Scientist: How does an antibody grip a mostly helical surface where small hydrophobic side chains lie among charged ones? That is the problem at this site on a glyoxalase from Bacillales.

The target sequence is: MELKHINLTVDNIGETREFLQTYFDFTLKTEAGKNPEVLLGKDGFILTLMQGKDVSYPKTFHIGFPQKSKEDVDNIHTSLKVAGYKVPDPKVTPHGYTFYIKAPGNFMIEVLAFI

The starting antibody Fv is: VH: EVQLVESGGGLVQPGGSLRLSCAASGFKLMRFIMNWVRQAPGKGLEWVGEIQVKAKKGTTHYAESVKGRFTISRDDSKNSLYLQMNSLKTEDTAVYYCARVEFKKIDHKISDAGFDPWGQGTTVTVSS VL: DIVMTQTPLSLSVTPGQPASISCKSSQSLVNSDGDNQFNWVLQKPGQSPQRLIYEASRRASGVPDRFSGSGSGTDFTLKISRVEAEDVGVYYCMQRYDLSTFGQGTKLEIK

The predicted pose of the binder on its target:
Amino acid sequence: MELKHINLTVDNIGETREFLQTYFDFTLKTEAGKNPEVLLGKDGFILTLMQGKDVSYPKTFHIGFPQKSKEDVDNIHTSLKVAGYKVPDPKVTPHGYTFYIKAPGNFMIEVLAFI
Amino acid sequence: EVQLVESGGGLVQPGGSLRLSCAASGFKLMRFIMNWVRQAPGKGLEWVGEIQVKAKKGTTHYAESVKGRFTISRDDSKNSLYLQMNSLKTEDTAVYYCARVEFKKIDHKISDAGFDPWGQGTTVTVSS
Amino acid sequence: DIVMTQTPLSLSVTPGQPASISCKSSQSLVNSDGDNQFNWVLQKPGQSPQRLIYEASRRASGVPDRFSGSGSGTDFTLKISRVEAEDVGVYYCMQRYDLSTFGQGTKLEIK
């Protein structure tokens, strides 16, 4: 049994989808402007974005994108910072070299490399 | 490995149009500031223009010598950069390069590390 | 429009001897972080340009340590401590403070 699908409710589907396409390698399966939009990730993972209103998430809720190396984490962090996103510097934690970013849909994303 | 490959150069008459392509591999082109640079025969490098990252809505800027005649665009689905050249003049004869602006993290800050990689270039000849 | 002025425009050097190339910008290239938005680019014969130095003094990966960059603000210098045959080509300064502009280039030849 594999976890292969998550739905996230957001108040800005288009902006959240574009962010995920640009920085996290998702592709749009449905036509733009649908509710929900269906995004495909690696290995057939399905992320759906559903329209909501005044959406917020619990403080510790996040989704994670493991990278192969510290360099890959730094490359994504640099791209996000150059684009003008507020991204804290990566830090060494018990589970790896990690940073977090709040997505346009108000959920947190963890980008990490295990060390 | 990151790579840029230009294509679409050729011979065109003055007043004509031509579209150059630059295919990127090993990186997502939309994450980077991309540039066109040209070199006339026997001359130095001349900056042509830039397109910003997608998150900054792909704002473009041009050298005065080409403004109003040249348009930079990109196609994210093809990971490709384009230069549309209209109202071509003989002085537009050059090898055209695309180049990526690299940013590096050094000492907890982001450094502009200039152009890397450069493409191999594609030749445009504007003559009667 | 930031103008970049290189001197000399041509340089002929005996192998093993040093070389020095100057570049002046029409305005300061120091950004708000105190970093110079200044680069040296090399174009070897028959090749595409390649990055040599960025932020005035940082060598790009794979660039030999006989190349050094110095200067700040408006005055910049590239030095080659001992010129080798593989160093022939045209050296350009380039600013990235406001868009990009290149110097005229300095052609380095072996005597």
């Amino acid at each position: 049994m594999e976890l292969k699908h998550i739905n996230l409710t957001v108040d800005n589907i288009g902006e959240t989808r574009e962010f995920l396409q640009t920085y996290f390698d998702f592709t749009l399966k449905t036509e733009a402007g649908k509710n929900p939009e269906v995004l495909l990730g690696k290995d057939g993972f399905i992320l759906t974005l559903m329209q909501g209103k005044d959406v917020s998430y619990p403080k510790t809720f996040h989704i994670g994108f493991p990278q192969k190396s510290k360099e890959d984490v730094d490359n994504i962090h640099t791209s996000l910072k150059v684009a003008g996103y507020k991204v804290p510097d990566p830090k060494v934690t018990p589970h790896g070299y990690t940073f977090y970013i709040k997505a346009p849909g108000n959920f947190m994303i963890e980008v990490l490399a295990f060390i | 490995e990151v790579q840029l490959v230009e294509s679409g150069g050729g011979l065109v008459q003055p007043g004509g149009s031509l579209r150059l392509s630059c295919a990127a591999s090993g990186f997502k082109l939309m994450r980077f500031i991309m540039n066109w640079v040209r070199q006339a025969p026997g001359k130095g490098l001349e900056w042509v223009g830039e397109i910003q990252v997608k998150a900054k809505k792909g704002t473009t800027h041009y050298a005065e010598s080409v403004k109003g005649r040249f348009t930079i665009s990109r196609d994210d689905s093809k990971n490709s950069l384009y230069l549309q050249m209209n109202s071509l003049k003989t002085e537009d004869t050059a090898v055209y390069y695309c180049a990526r602006v690299e940013f590096k993290k050094i000492d907890h800050k982001i450094s502009d590390a200039g152009f890397d990689p450069w493409g191999q270039g594609t030749t445009v000849t504007v003559s009667s | 429009d930031i103008v970049m002025t290189q001197t000399p425009l041509s340089l002929s050097v005996t192998p093993g001897q040093p070389a020095s190339i100057s570049c002046k910008s029409s305005q300061s290239l120091v950004n708000s972080d105190g970093d110079n938005q200044f680069n040296w680019v090399l174009q070897k014969p028959g090749q595409s340009p390649q990055r040599l130095i960025y932020e005035a003094s940082r060598r790009a990966s794979g660039v030999p340590d006989r190349f050094s960059g110095s200067g700040s603000g408006t005055d910049f210098t590239l030095k080659i401590s001992r010129v080798e045959a593989e160093d022939v080509g045209v050296y350009y300064c380039m600013q990235r403070y406001d868009l990009s502009t290149f110097g005229q280039g300095t052609k380095l030849e072996i005597k």

Colleague: It has to combine packing with suitable polar partners. All structures and binding effects here are predicted, not measured. H: and L: mark the binder's heavy and light chains, target residues have no prefix, and each chain is numbered sequentially.

Scientist: What's the effect of glycine in place of H:Arg31, arginine in place of H:Lys54 and isoleucine in place of H:Phe103, together? In CDR-H1, H:Arg31 hydrogen-bonds to the Thr22 and Tyr23 backbones, rests against both residues and Ser79, and pairs with Asp25. H:Lys54 in CDR-H2 grazes Thr22, and H:Phe103 in CDR-H3 sits against Val82.

Colleague: Strongly negative, in the prediction. No reliable pose emerges, so contacts can't tell us which swap is responsible.

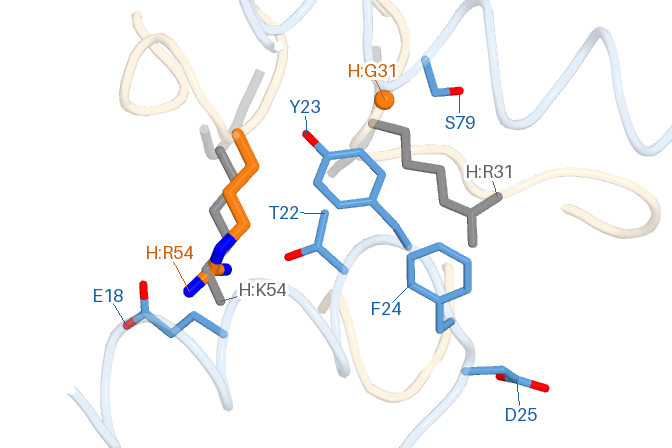
Glycine in place of H:Arg31 and arginine in place of H:Lys54 near Glu18, Thr22, Tyr23 and Asp25, with old side chains gray, new ones orange and target residues blue. Only one of the repeated predictions is pictured each time, with dashes for its possible hydrogen bonds; the text follows the consensus of the predictions, so the two can differ.

Scientist: I'm thinking about arginine in place of H:Lys54 alone, where lysine just brushes Thr22. Worth it?

Colleague: Probably, yes. A gain in binding is predicted, making this the current lead. Arginine forms a salt bridge with Glu18, probably through its longer reach. That apparently outweighs H:Val53 and H:Ala55 leaving Ala83, and H:Lys56 losing its hydrogen bond to the Val82 backbone.

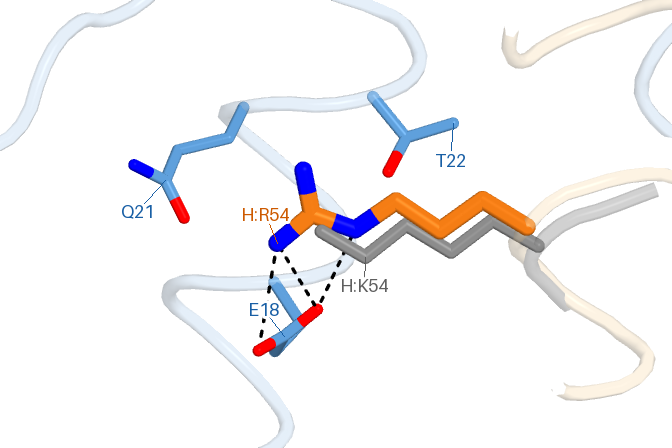
Arginine in place of H:Lys54, with Glu18, Gln21 and Thr22.

Scientist: Does tyrosine in place of H:Arg54, Glu18's partner, leave binding intact?

Colleague: No, predicted binding falls, so arginine stays. Tyrosine lies against Glu18 and hydrogen-bonds to it, but a neutral donor likely suits that carboxylate less than a charged one. Elsewhere, H:Val53 regains Ala83, while H:Lys105 loses its salt bridge to Asp89.

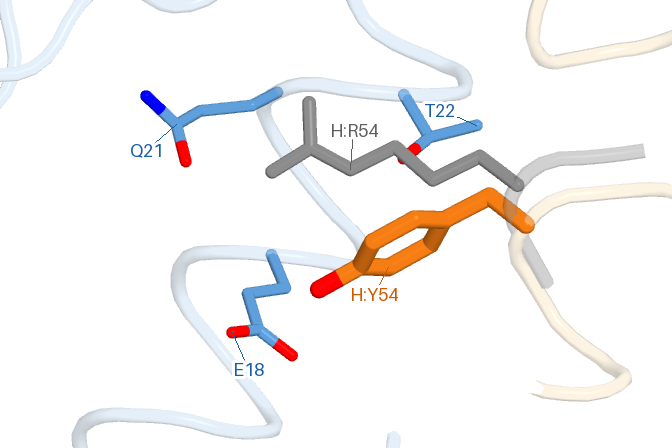
Tyrosine in place of H:Arg54, with Glu18, Gln21 and Thr22.

Scientist: What's the effect of asparagine in place of H:Arg31, which spans Thr22, Tyr23, Asp25 and Ser79?

Colleague: Negative, with a large predicted loss. The mutant has no dependable pose. Asparagine can hydrogen-bond, but may be too short to cover that stretch.

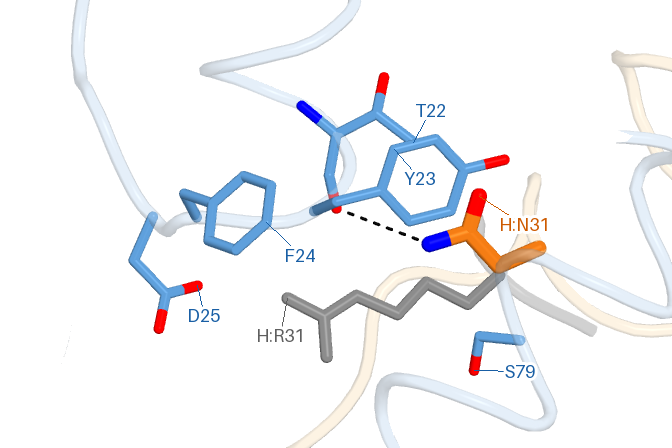
Asparagine in place of H:Arg31, with Thr22, Tyr23, Asp25 and Ser79.

Scientist: In CDR-H3, H:Lys105 pairs with Asp89 on a target loop. Is tyrosine in place of that lysine worth it?

Colleague: Probably, yes. Binding is expected to improve, and this becomes the current lead. Tyrosine hydrogen-bonds to Asp89 and packs against it, His77 and Lys81, while H:Ala55 regains Ala83. The ring's broader contact plausibly repays the lost charge pair.

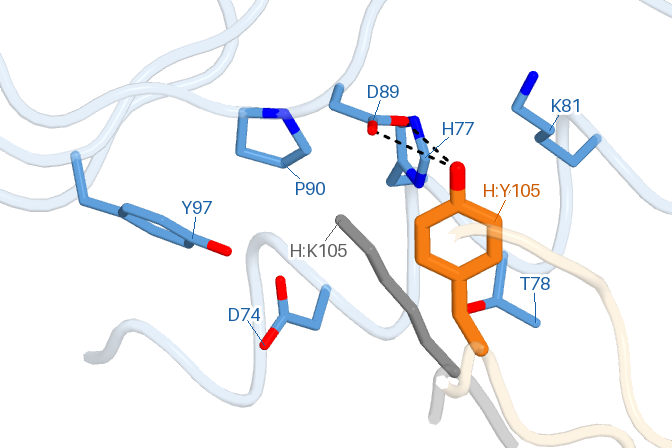
Tyrosine in place of H:Lys105, with His77, Lys81 and Asp89.

Scientist: Does leucine in place of H:Phe103, against Val82, leave binding intact?

Colleague: No, it severely impairs predicted binding. Leucine still touches Val82, but H:Arg31 loses its packing with Thr22, as does H:Ile110 with Thr78. The ring may brace the surrounding interface, though these changes hardly explain so large a drop.

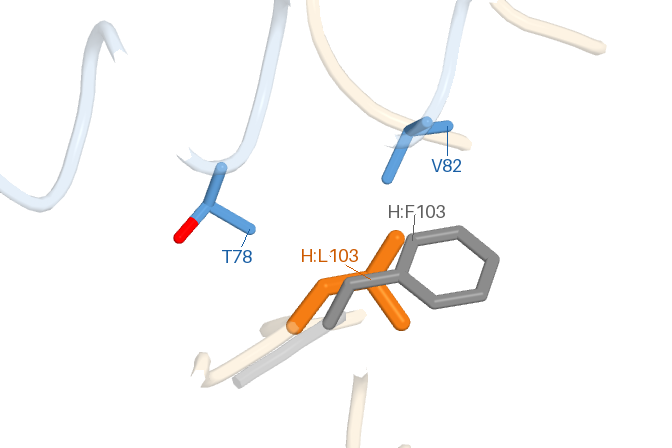
Leucine in place of H:Phe103, with Thr78 and Val82.

Scientist: What's the effect of tryptophan in place of H:Arg31, with its backbone hydrogen bonds and Asp25 salt bridge?

Colleague: Positive, as modelled, so it joins the current lead. Tryptophan keeps the Thr22 backbone bond and lies against Tyr23, Ile76 and Ser79. The salt bridge and Tyr23 backbone bond go, as does H:Ile110's contact with Thr78. Bulk with a hydrogen-bond donor seems to matter more here than charge.

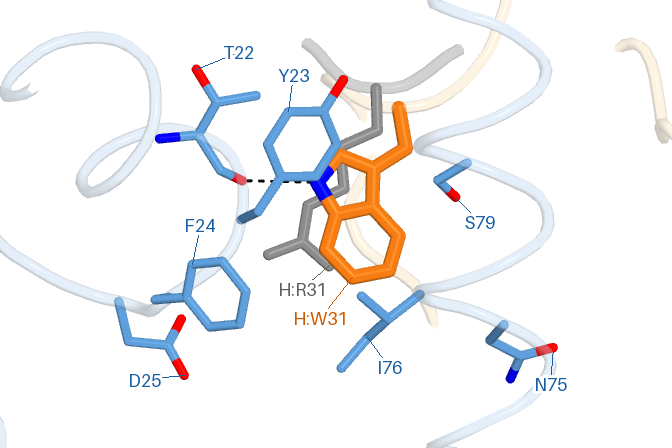
Tryptophan in place of H:Arg31, with Thr22, Tyr23, Ile76 and Ser79.

Scientist: Is phenylalanine in place of H:Tyr105 worthwhile? The tyrosine touches His77 and Lys81 and hydrogen-bonds to Asp89.

Colleague: Probably not; binding is predicted to fall. The ring keeps its packing partners and H:Ile110 regains Thr78, but the bond to Asp89 disappears, suggesting that the hydroxyl contributes.

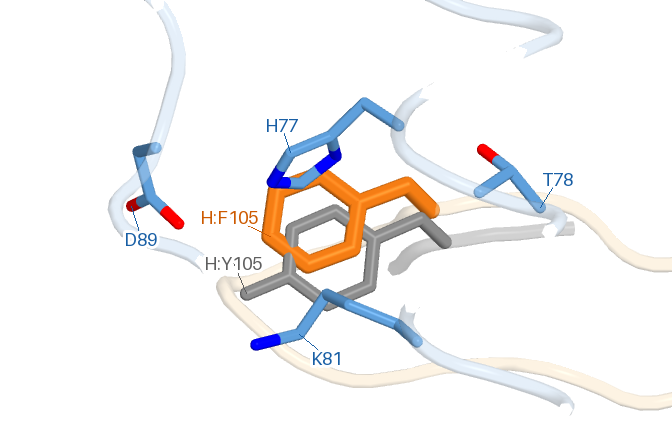
Phenylalanine in place of H:Tyr105, with His77, Lys81 and Asp89.

Scientist: Does binding survive isoleucine in place of H:Trp31, arginine in place of H:Tyr105 and lysine in place of H:His108? The tryptophan covers Tyr23, Ile76 and Ser79, and both CDR-H3 residues hydrogen-bond to Asp89.

Colleague: It is predicted to suffer badly. H:Ile31 keeps only Tyr23, and H:Lys108 scarcely reaches Asp89, while H:Arg105 engages Asp74 and His77. Among other shifts, H:Ile110 trades Val82 for Thr78. The lost contacts may outweigh the new ones, but no single swap can be blamed.

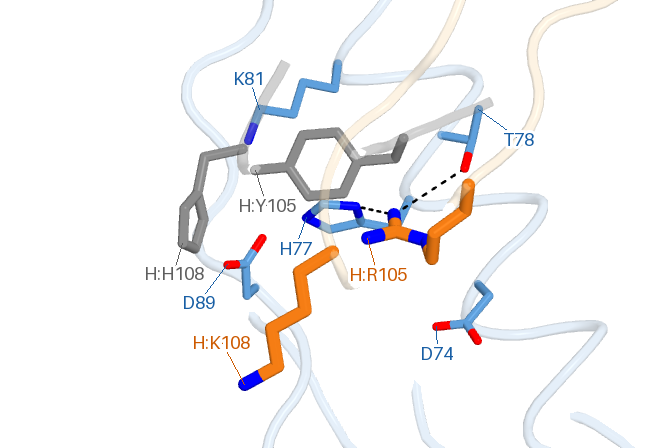
Arginine in place of H:Tyr105 and lysine in place of H:His108, with Asp74, His77 and Asp89.

Scientist: What's the effect of serine in place of H:Met30, which leans on Thr22 from CDR-H1?

Colleague: Neutral. Predicted binding is about the same, and the current lead keeps methionine. Serine only skims Thr22, so that packing probably adds little.

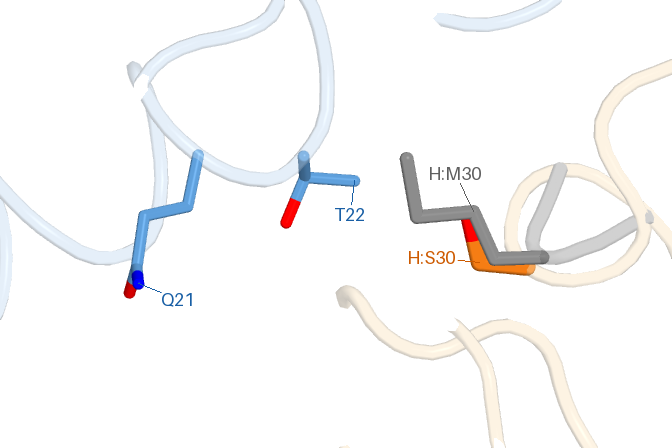
Serine in place of H:Met30, with Gln21 and Thr22.

Scientist: I'm thinking about lysine in place of H:Ile110, the CDR-H3 residue against Lys81 and Val82. Worth it?

Colleague: Probably not; binding is predicted to fall sharply. Without a trustworthy pose the reason is uncertain, but a positive charge would plausibly suit neither Lys81 nor hydrophobic Val82.

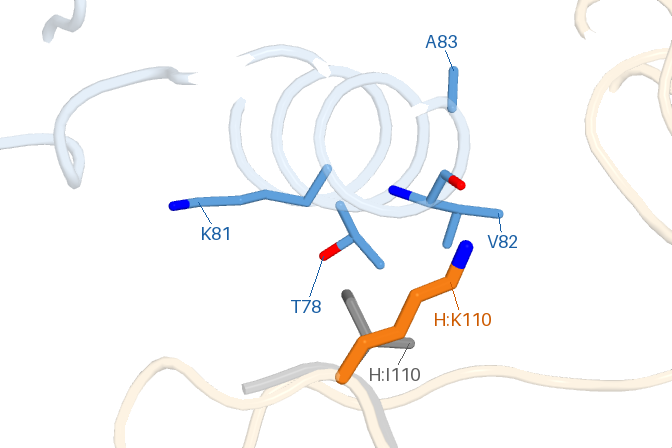
Lysine in place of H:Ile110, overlaid on the current lead's pose, with Thr78, Lys81 and Val82.

Scientist: Does alanine in place of H:Lys28, which pairs with Asp25 from CDR-H1, leave binding intact?

Colleague: No, the computed loss is large, and no convincing pose remains. Alanine can't form that salt bridge, which may matter especially now that H:Trp31 offers Asp25 no charge.

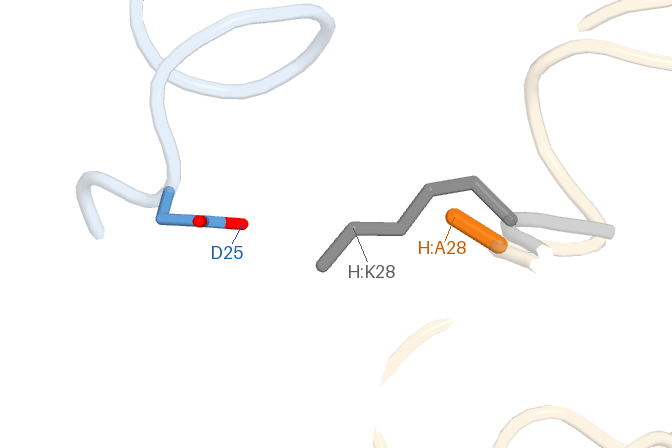
Alanine in place of H:Lys28, overlaid on the current lead's pose, with Asp25.

Scientist: What's the effect of combining serine in place of H:Met30, asparagine in place of H:Phe32 and arginine in place of H:Tyr105? The methionine touches Thr22, the CDR-H1 phenylalanine has no consistent target contact, and the tyrosine meets His77, Lys81 and Asp89.

Colleague: Positive, by prediction, and all three enter the current lead. H:Arg105 forms a salt bridge with Asp74 and hydrogen-bonds to its backbone, His77 and Thr78. H:Ser30 grazes Thr22, and H:Asn32 finds no lasting partner on the target. H:Val53 regains Ala83, H:Ile110 trades Val82 for Thr78, and H:His108 loses its bond to Asp89. Arginine's network is a plausible contributor, but that swap is never isolated and also appears in a much poorer mutant, so the credit belongs to the combination.

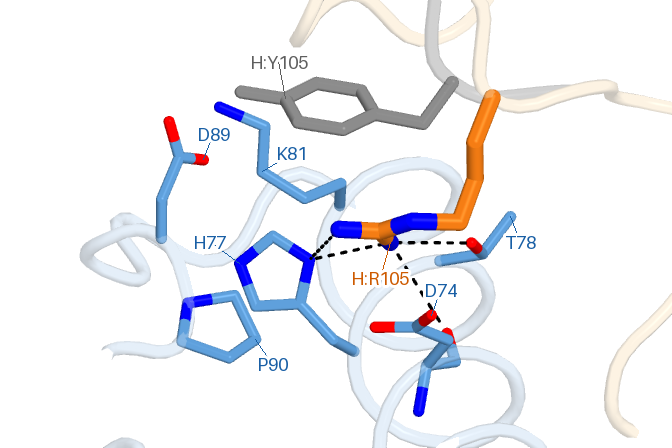
Arginine in place of H:Tyr105, with Asp74, His77, Thr78 and Asp89.

Scientist: Is it worth putting serine in place of both H:Trp31 and H:Arg54, with arginine in place of H:Phe103? Those residues hold the Tyr23 patch, Glu18 and Thr22, and Val82, respectively.

Colleague: Probably not; a steep fall in binding is predicted, with no credible pose. Shrinking two large side chains and placing a charge beside Val82 could each hurt, but their effects can't be separated.

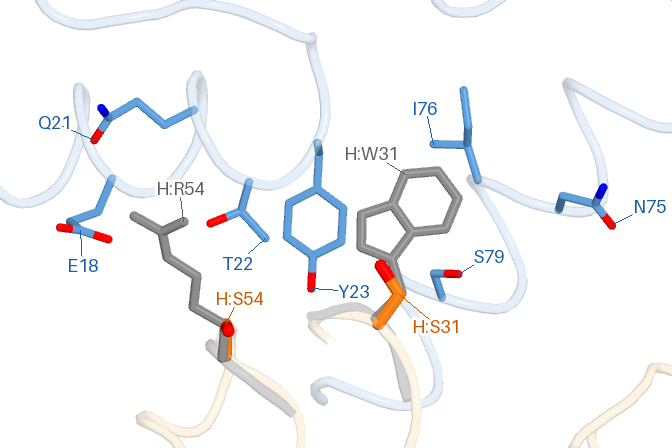
Serine in place of H:Trp31 and H:Arg54, overlaid on the current lead's pose, with Glu18, Thr22, Tyr23 and Ile76.

Scientist: Which design ranks highest overall?

Colleague: The one carrying H:Ser30, H:Trp31, H:Asn32, H:Arg54 and H:Arg105. It is predicted to bind far better than the start, with a confidently modelled interface.

Its sequence is: VH: EVQLVESGGGLVQPGGSLRLSCAASGFKLSWNIMNWVRQAPGKGLEWVGEIQVRAKKGTTHYAESVKGRFTISRDDSKNSLYLQMNSLKTEDTAVYYCARVEFKRIDHKISDAGFDPWGQGTTVTVSS VL: DIVMTQTPLSLSVTPGQPASISCKSSQSLVNSDGDNQFNWVLQKPGQSPQRLIYEASRRASGVPDRFSGSGSGTDFTLKISRVEAEDVGVYYCMQRYDLSTFGQGTKLEIK

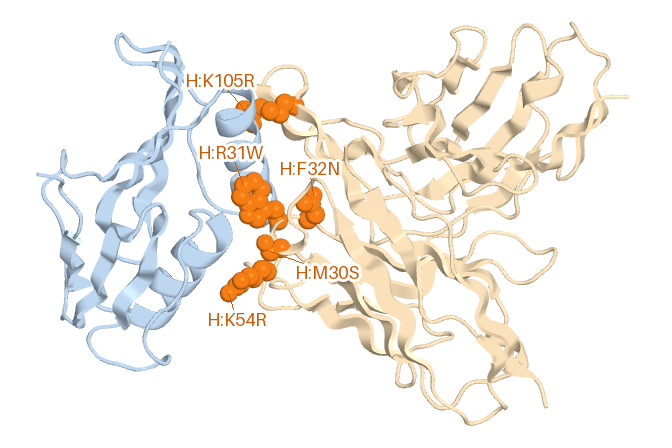
The whole final complex, with the target pale blue, the binder pale orange and side chains that differ from the start as orange spheres.

Scientist: So what does this target want from a binder?

Colleague: The predictions favor heavy-chain packing supported by positive charges facing the target's acids. For packing, they favor large, hydrogen-bonding H:Trp31 across Thr22, Tyr23, Ile76 and Ser79, aromatic H:Phe103 on Val82, and hydrophobic H:Ile110 against Thr78 and Lys81. For charge, they favor H:Lys28 at Asp25 and H:Arg54 at Glu18. Near His77, they favor a side chain that both packs and hydrogen-bonds: H:Tyr105 reaching Asp89 or, alongside H:Ser30 and H:Asn32, H:Arg105 reaching Asp74.

They argue against shortening H:Trp31, removing H:Phe103's ring, putting lysine in place of H:Ile110, or neutralizing H:Lys28 or H:Arg54.